The target was a universal stress protein from Wenzhouxiangellaceae.

Target sequence: MPFQHTSVLVAVDDSESAGRALDFALELAETLRLPVRIVHATRPRHGRAGEVRTIDYEEVQQAAGGIPEYELAAAVLDRALAQAGERAVSVEPVLLSGDPAEALLRYAAECDRPMLVVGRRGRGRLQGLLMGSVSDKTVRLARCPVIVIH

Starting minibinder: MFEIEIREKDGKLKAVISKEDKKVEIILNEEYDIEQLREDIKEYLKEIAKGFKIFYDLTDEEIEFLRKNR

Computed backbone of the complex, before any changes:
Amino acid sequence: MPFQHTSVLVAVDDSESAGRALDFALELAETLRLPVRIVHATRPRHGRAGEVRTIDYEEVQQAAGGIPEYELAAAVLDRALAQAGERAVSVEPVLLSGDPAEALLRYAAECDRPMLVVGRRGRGRLQGLLMGSVSDKTVRLARCPVIVIH
Amino acid sequence: MFEIEIREKDGKLKAVISKEDKKVEIILNEEYDIEQLREDIKEYLKEIAKGFKIFYDLTDEEIEFLRKNR
């Protein structure tokens, strides 16, 4: 079947809509017996324009005196992992460096047949993060299925 | 009230599933033959419908409705 998937990717950023997206992604993945990757992208202070990297989340967790923006980004993943708790499927964090939408799209394109779950902004303003622009770009540009949680 | 809308535009299929104030959009970003995509969307919704039951507290009847691609 052309829509057989091998993983569920969910983008998180501490917003309420991202939290709902995470809950949906986890329940869907357990139902389908697929692994989950919880993805967060942050732009480094000193990164080059257009540069996208996967950052080793475990190394950030182990390093003392690391890069502050990576420590803050890893904390977003820590909270998402805590929300997920223990699950019947594999759940792993993925930390990306670069423009959030570009990094997510590039990461998803490297995965084998993922389903990509993102939150949509509700009424009101973004507080700190631009999940709305990520959902807009992923809907337009991703070549995998995109599920938007409102 | 439980609603399903499926739209086709610019070579994409969008399924909007809503119940009360909750809404999920599913977008298939395929550039292939639209008739093949329609065949695939039916199978895709069948696989996803299991997750909808848990997330939106859907009844078995509502899940079966989704699986019929209505």
């Amino acid at each position: 079947m052309p829509f057989q998937h091998t993983s569920v990717l969910v983008a998180v950023d501490d917003s309420e809509s991202a939290g709902r997206a995470l809950d949906f992604a986890l329940e869907l993945a357990e139902t389908l017996r697929l692994p989950v990757r919880i993805v967060h992208a942050t732009r480094p202070r000193h990164g080059r324009a257009g540069e996208v990297r996967t950052i080793d989340y475990e190394e950030v967790q182990q390093a003392a005196g690391g890069i502050p923006e990576y420590e803050l980004a890893a904390a977003v993943l820590d909270r998402a992992l805590a929300q997920a708790g223990e699950r019947a499927v594999s759940v792993e964090p993925v930390l990306l460096s670069g423009d959030p939408a570009e990094a997510l799209l590039r990461y998803a394109a490297e995965c084998d047949r993922p389903m990509l779950v993102v939150g949509r902004r509700g009424r009101g303003r973004l507080q700190g993060l631009l999940m709305g622009s990520v959902s807009d770009k992923t809907v337009r540009l991703a070549r995998c299925p995109v599920i938007v949680i409102h | 009230m439980f609603e399903i809308e499926i739209r086709e535009k610019d070579g994409k299929l969008k399924a909007v599933i809503s119940k009360e104030d909750k809404k999920v959009e599913i977008i298939l970003n395929e550039e292939y033959d639209i008739e093949q995509l329609r065949e695939d969307i039916k199978e895709y919704l069948k696989e996803i419908a299991k997750g909808f039951k848990i997330f939106y507290d859907l009844t078995d009847e509502e899940i079966e409705f989704l699986r019929k691609n209505r």

Every structure and every statement about binding here was computed, not measured.

The first variant combined p.Ile27Val, p.Tyr44Leu, p.Lys68Glu and p.Asn69Phe. Binder Ile27 had touched target Val139 and paired its backbone with Val146, while Tyr44 lay against target Phe3, His5, Met115 and Pro145. Positions 68 and 69 made no lasting contact. Predicted binding was stronger, and this became the template, the design on which further swaps were made. Val27 preserved the old contacts, and Leu44 kept Phe3 and Pro145. A compact leucine may have suited that greasy patch, though no single swap could be credited.

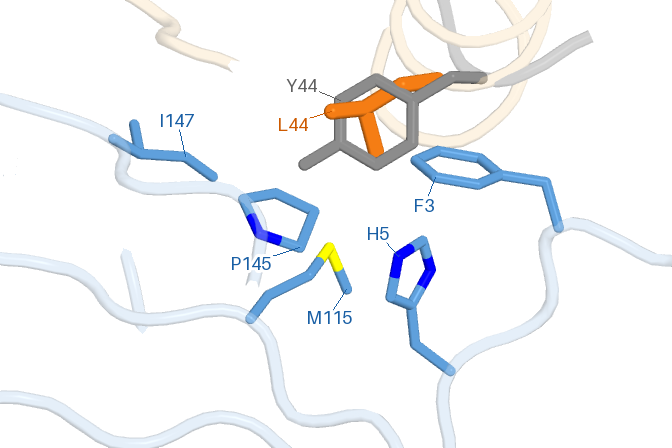
The p.Tyr44Leu swap near target Phe3, His5, Met115 and Pro145, with the old side chain gray, the new one orange and target residues blue. The close-ups each come from a single predicted structure, whose polar contacts are dashed; the text counts only contacts that most of the models share.

Next came p.Lys12Trp, p.Val24Phe, p.Glu25Trp and p.Leu44Ile. The old residues had met target Arg140, Ile149, His150 and the Phe3 patch, respectively, and Glu25 also shared backbone hydrogen bonds with target Val148. The calculation strongly disfavored the variant and could not place it reliably. Bulky rings may have crowded the pairing between the binder's third strand and the target's last strand.

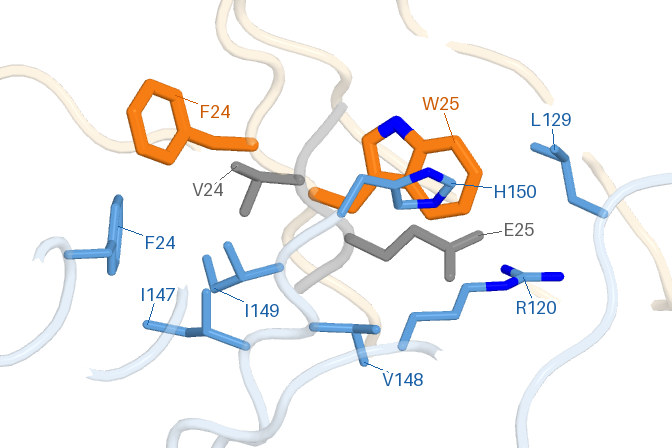
The p.Glu25Trp and p.Val24Phe swaps beside target Val148, Ile149 and His150.

The binder's first helix then received p.Gln36Asp, p.Asp40Tyr, p.Glu47Ser and p.Gly51Tyr. Gln36 had no lasting contact, Asp40 touched target Phe3, Glu47 reached target His5 and Leu32, and Gly51 only grazed target Thr31. The predicted effect was large and positive, and all four swaps entered the template.

The binder settled into a shifted position. Tyr40 lay across target Pro2, Phe3, His5, Met115 and Pro145, hydrogen bonding to His5 and the Pro2 backbone. Tyr51 met target Arg20, Phe24 and Ile149 and bonded to the His150 backbone. Asp36 reached target Pro2, and Ser47 sat against target Phe24 and Leu28. The tyrosines plausibly helped by covering nonpolar surface while offering a hydroxyl to polar groups.

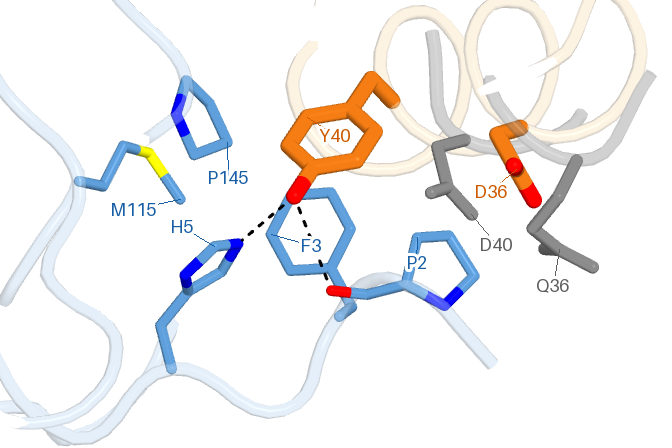
The p.Asp40Tyr and p.Gln36Asp swaps near target Pro2, Phe3 and His5, with the old binder overlaid on the new pose.

On its own, p.Glu43Asp shortened a side chain that had rested against target Phe3. Predicted binding was weaker. Asp43 made no lasting contact, and binder Ser47 lost touch with target Phe24. With one methylene fewer, aspartate probably offered too little nonpolar reach.

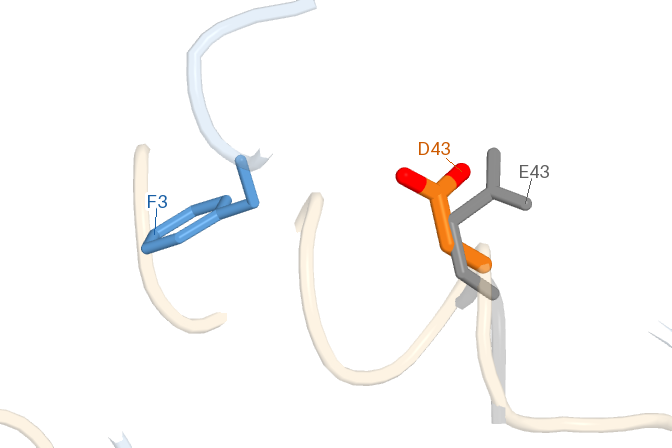
The p.Glu43Asp swap beside target Phe3.

One helical turn away, p.Glu39Met replaced a glutamate that touched target Pro2. The swap was predicted to improve binding and joined the template. Met39 contacted both Pro2 and Phe3, while binder Tyr32 and Asp36 picked up target Met1. A flexible, uncharged side chain likely suited the target's hydrophobic N-terminus better than a carboxylate.

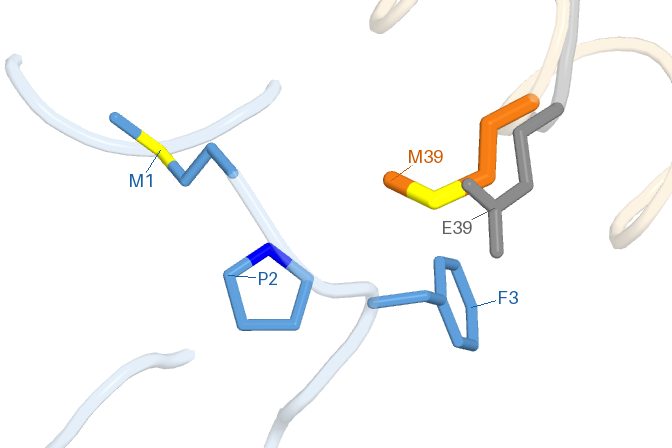
The p.Glu39Met swap with target Met1, Pro2 and Phe3.

The following variant carried p.Glu25Asp, p.Asp36Glu, p.Leu44Tyr and p.Lys50Met. Glu25 had bonded to target Val148 and His150, Asp36 held target Met1, Leu44 touched target Phe3, Leu28 and Ile147, and Lys50 lay against target Glu27. Predicted binding was much weaker. Asp25 kept its contacts, but the binder shifted, Glu36 let go of Met1, and Tyr44 and Met50 moved to target His5 and Met115, and Thr31, respectively. Binder Glu30 also lost its salt bridge to target Arg143. The larger ring at 44 may have displaced the helix.

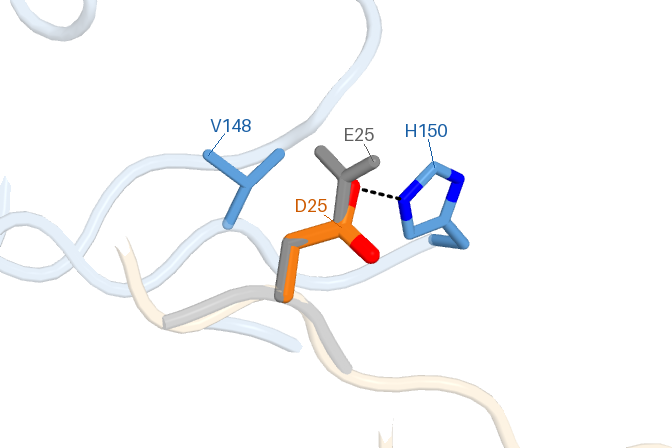
The p.Glu25Asp swap beside target Val148 and His150.

Another set comprised p.Lys23Ser, p.Glu25Leu, p.Leu28Tyr and p.Tyr51Ile. Lys23, Glu25 and Tyr51 had all hydrogen bonded to target His150, and binder Leu28 touched target Pro145. This was predicted to impair binding severely. The backbone pairing survived a shift in position, but Leu25 and Ile51 gave up their bonds to His150, and Ile51 left target Ile149 for Glu27 and Leu28. Loosening the hold on the target's C-terminus probably contributed.

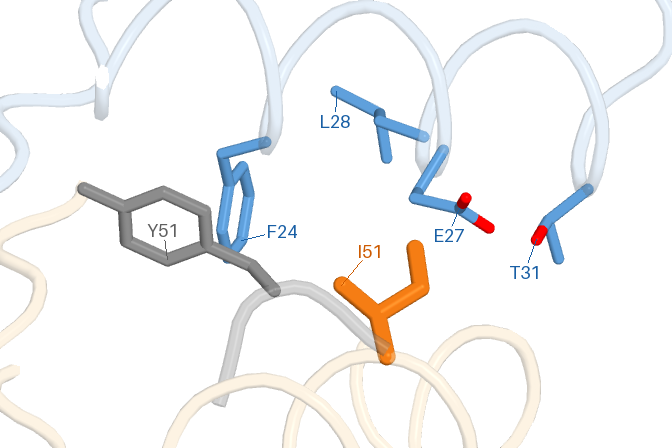
The p.Tyr51Ile swap near target Phe24, Glu27 and Leu28, with the old binder overlaid on the new pose.

Four starting residues returned with p.Val27Ile, p.Met39Glu, p.Leu44Tyr and p.Glu68Lys. Val27 had engaged target Val139 and Val146, Met39 and Leu44 both touched target Phe3, and Glu68 had no lasting partner. The predicted effect was strongly negative. Ile27 kept its partners, but neither Glu39 nor Tyr44 reached Phe3. Uncovering that ring was a plausible cost, consistent with the earlier gain from Met39 alone.

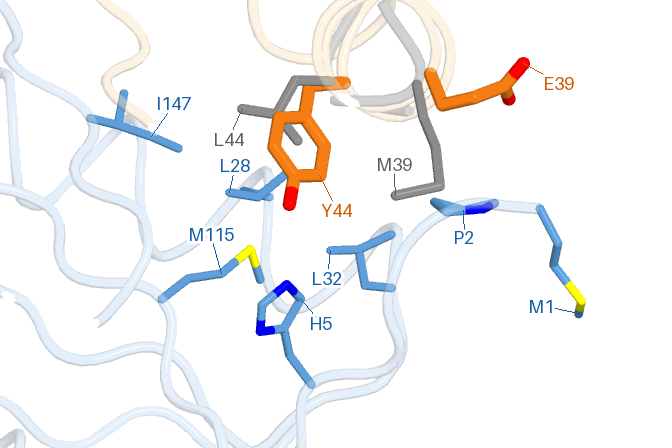
The p.Leu44Tyr and p.Met39Glu swaps near target Pro2, Leu28, Leu32 and Met115.

The single swap p.Tyr40His altered a residue that touched target Phe3 and Pro145 and hydrogen bonded to His5. Predicted binding became far weaker. His40 retained only Phe3, and binder contacts with target Arg140 and Arg143 also suffered. The smaller, more polar ring apparently could not span the same surface.

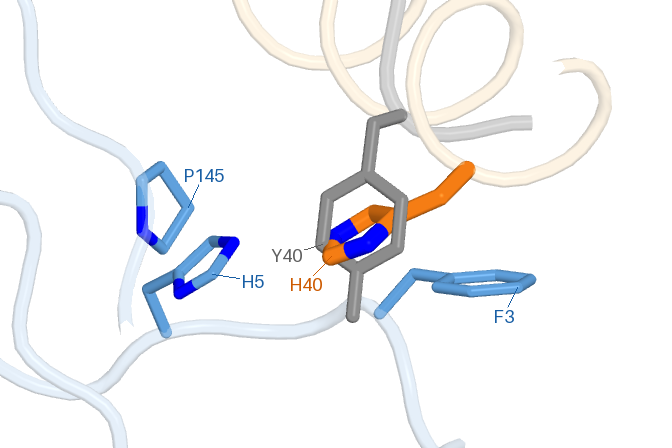
The p.Tyr40His swap near target Phe3, His5 and Pro145, with the old binder overlaid on the new pose.

With p.Glu43Leu, the glutamate against target Phe3 became hydrophobic. Predicted binding was essentially unchanged, so the template stayed. Leu43 touched target Leu32 instead, while binder Tyr32 and Asp36 lost target Met1. Gains and losses may have cancelled, and the negative charge at 43 seemed dispensable.

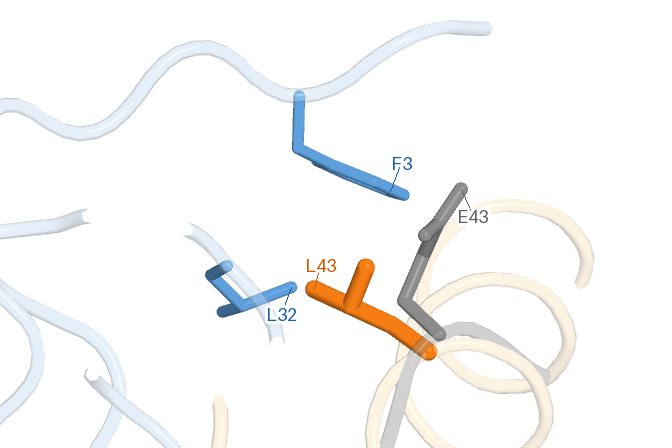
The p.Glu43Leu swap with target Phe3 and Leu32.

Then p.Lys12Phe, p.Leu28Ile, p.Met39Ile and p.Lys50Val were made together. Lys12 had bonded to the backbone of target Arg140, and the others touched target Pro145, Pro2 and Phe3, and Glu27, in that order. The variant was heavily disfavored by the calculation. Ile28 kept Pro145, but Phe12 and Val50 made no lasting contact and Ile39 only brushed Pro2. The replacements probably lacked the reach of lysine and methionine, and phenylalanine's side chain could not supply the hydrogen bond.

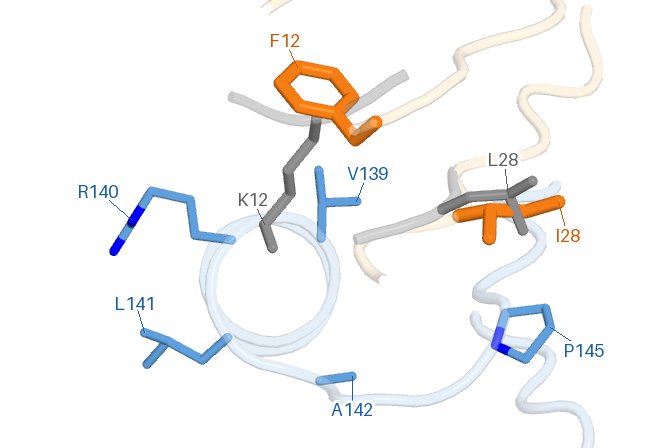
The p.Lys12Phe and p.Leu28Ile swaps near target Arg140 and Pro145.

The swap p.Ile48Val trimmed a residue lying against target Phe24. Its predicted effect was neutral, and it was not kept. Val48 still touched Phe24, suggesting that the extra carbon mattered little.

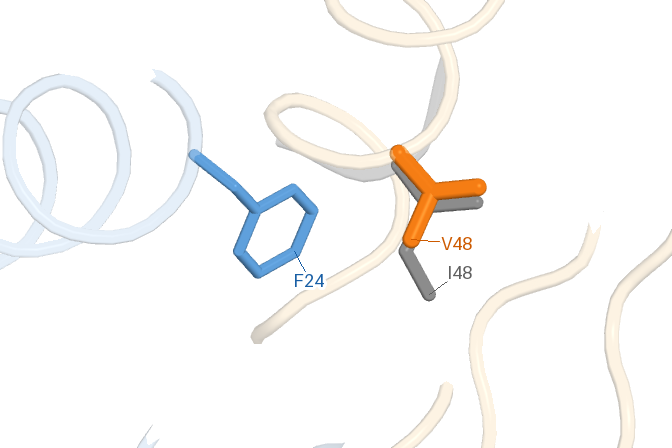
The p.Ile48Val swap beside target Phe24.

The binder's third strand took p.Lys23Arg, p.Glu25Tyr, p.Ile26Phe and p.Leu28Ile. Lys23 and Glu25 had paired with target His150 and Val148, Ile26 skimmed target Val146, and Leu28 met target Pro145. Predicted binding was far weaker, with no dependable arrangement of the complex. Added bulk may have obstructed the strand pairing, but there were no contacts to confirm this.

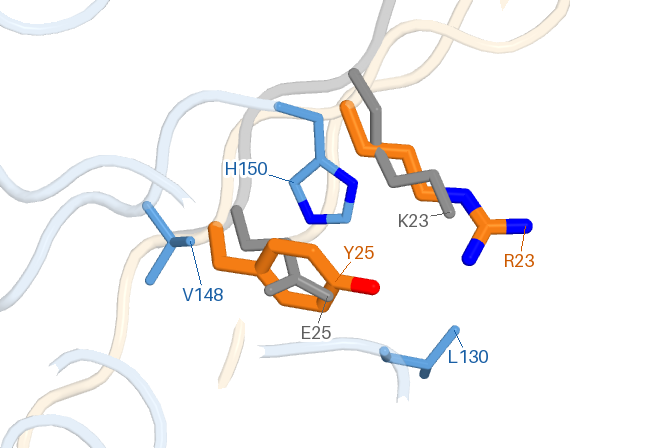
The p.Glu25Tyr and p.Lys23Arg swaps near target Val148 and His150.

That strand and the following loop received p.Glu25Pro, p.Leu28Phe, p.Glu30Ser and p.Glu31Ile. Besides the contacts of Glu25 with target Val148 and His150, and of Leu28 with target Pro145, both loop glutamates had formed salt bridges with target Arg143. The calculation sharply disfavored this set and found no trustworthy binding position. Proline lacks the backbone NH used in strand pairing, and neither loop replacement is charged, so several causes were plausible.

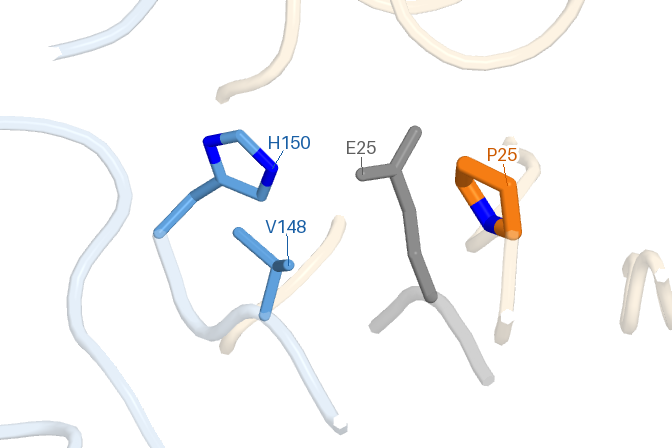
The p.Glu25Pro swap beside target Val148 and His150.

In the binder's first strand, p.Glu8Lys reversed the charge of a residue with no lasting target contact. Predicted binding stayed about the same, and the template was retained. Lys8 found no partner either, presumably being too far away to matter.

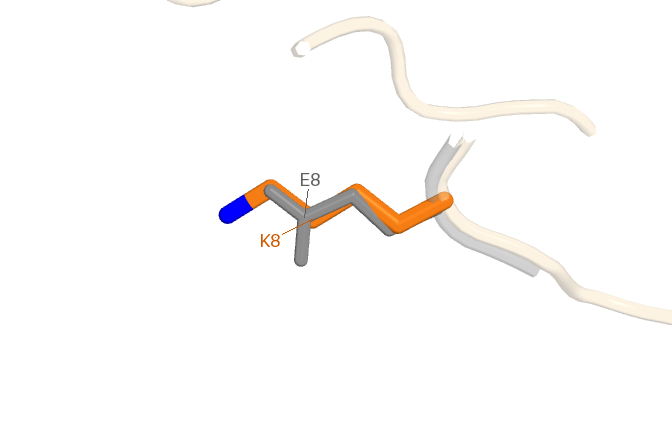
The p.Glu8Lys swap, with no target residue close enough to draw.

A further variant joined p.Lys23Gln, p.Leu28Trp, p.Tyr40Gln and p.Ser47Phe. The old residues had touched target His150, Pro145, the patch around Phe3, and Phe24 and Leu28, respectively. The swaps were predicted to impair binding greatly. Gln23 added a bond to His150, Trp28 kept Pro145, and Phe47 extended to target Glu27 and Thr31, but Gln40 held only target His5. Losing Tyr40, costly by itself earlier, may have outweighed the additions.

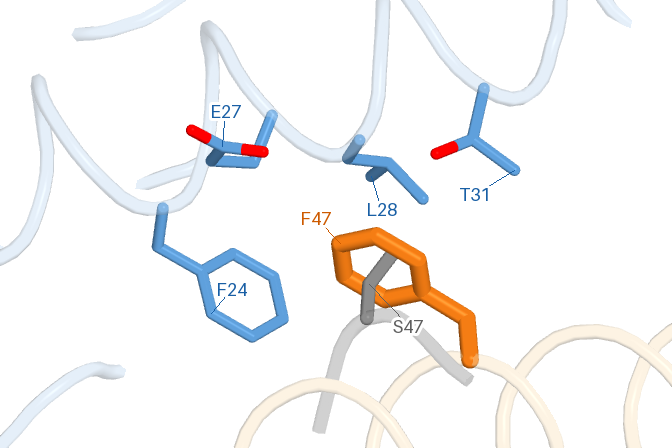
The p.Ser47Phe swap with target Phe24, Glu27, Leu28 and Thr31.

Made alone, p.Leu28Phe enlarged the binder residue against target Pro145. The predicted effect was large and negative. Phe28 still touched Pro145, but binder Tyr32 lost target Met1 and Pro145, and binder Glu31 lost its salt bridge to target Arg143. The ring probably disturbed the adjoining binder loop.

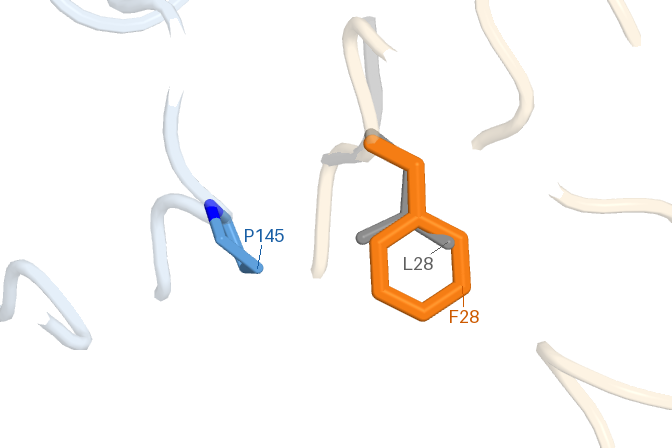
The p.Leu28Phe swap beside target Pro145.

The next swaps were p.Lys12Glu, p.Asn29Leu, p.Glu43Asp and p.Ser47Ala. Lys12 and Asn29 had bonded to the backbones of target Arg140 and Arg143, Glu43 touched target Phe3, and Ser47 met target Phe24 and Leu28. Predicted binding was much weaker. Both hydrogen bonds vanished, as did the salt bridges to Arg143, though Leu29 touched target Arg143 and Cys144. Asp43 lost Phe3 and Ala47 lost Phe24. Removing hydrogen bond donors likely compounded the known cost of Asp43.

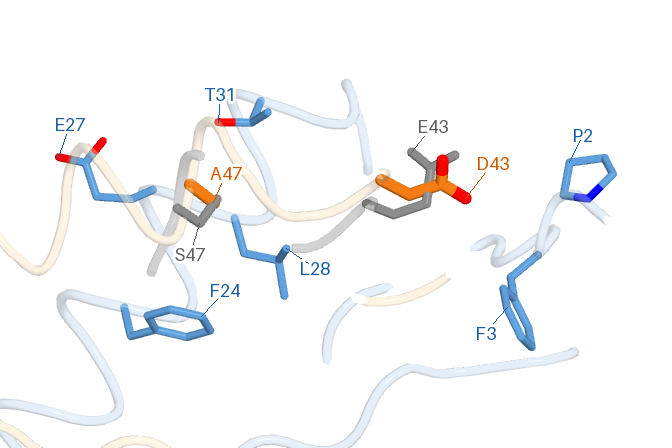
The p.Ser47Ala and p.Glu43Asp swaps near target Phe3, Phe24 and Leu28.

Another variant brought together p.Glu31Arg, p.Met39Arg, p.Lys46Ala and p.Ser47His. Glu31 had paired with target Arg143, Met39 covered target Pro2 and Phe3, Lys46 had no lasting contact, and Ser47 touched target Phe24 and Leu28. The calculation disfavored it. His47 added target Thr31, but Arg39 lost Phe3 and Arg31 placed a positive charge near Arg143. Repulsion and a looser grip on the target's N-terminus could both have contributed.

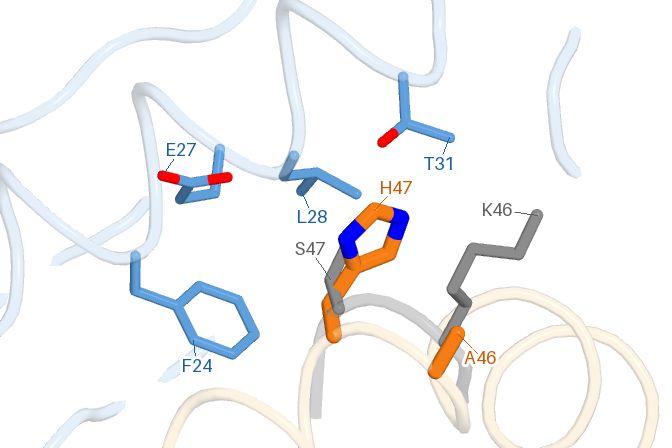
The p.Ser47His and p.Lys46Ala swaps near target Phe24, Leu28 and Thr31.

The best design was the template completed by p.Glu39Met, which also carried p.Ile27Val, p.Gln36Asp, p.Asp40Tyr, p.Tyr44Leu, p.Glu47Ser, p.Gly51Tyr, p.Lys68Glu and p.Asn69Phe. Its predicted binding was far stronger than the starting design's, and its interface was modelled with confidence.

Final sequence: MFEIEIREKDGKLKAVISKEDKKVEIVLNEEYDIEDLRMYIKELLKSIAKYFKIFYDLTDEEIEFLREFR

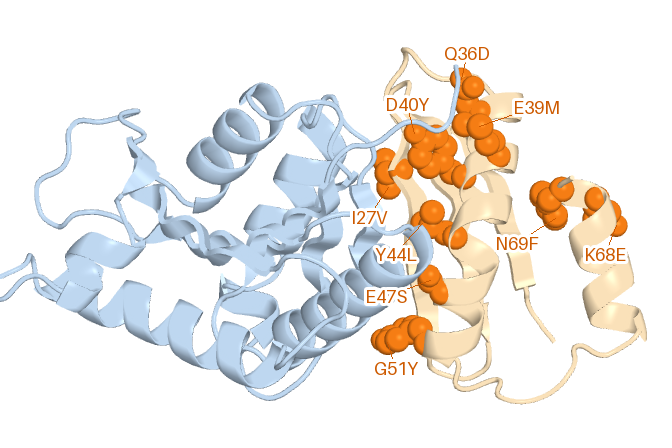
The whole final complex, with the target pale blue, the binder pale orange and side chains that differ from the start as orange spheres.

For this target, the predictions favored a binder strand that paired through positions 23, 25 and 27 with target His150, Val148 and Val146. They favored a helix covering the hydrophobic surface alongside: methionine at 39, tyrosine at 40 and leucine at 44 around target Phe3, and tyrosine at 51 against target Phe24 and Ile149. The preferred design also had hydrogen bond donors at 12 and 29 for the backbones of target Arg140 and Arg143, and glutamates at 30 and 31 for the charge of Arg143.

Single swaps gave the firmest guidance, favoring Met39, Tyr40 and Leu28 in the binder and arguing against glutamate at 39, histidine at 40, phenylalanine at 28 and aspartate at 43. Combined swaps suggested, less certainly, avoiding proline or bulky rings in the pairing strand, tyrosine at 44 and positive charge near target Arg143. Binder positions 8, 43 and 48 tolerated lysine, leucine and valine, respectively, without predicted gain.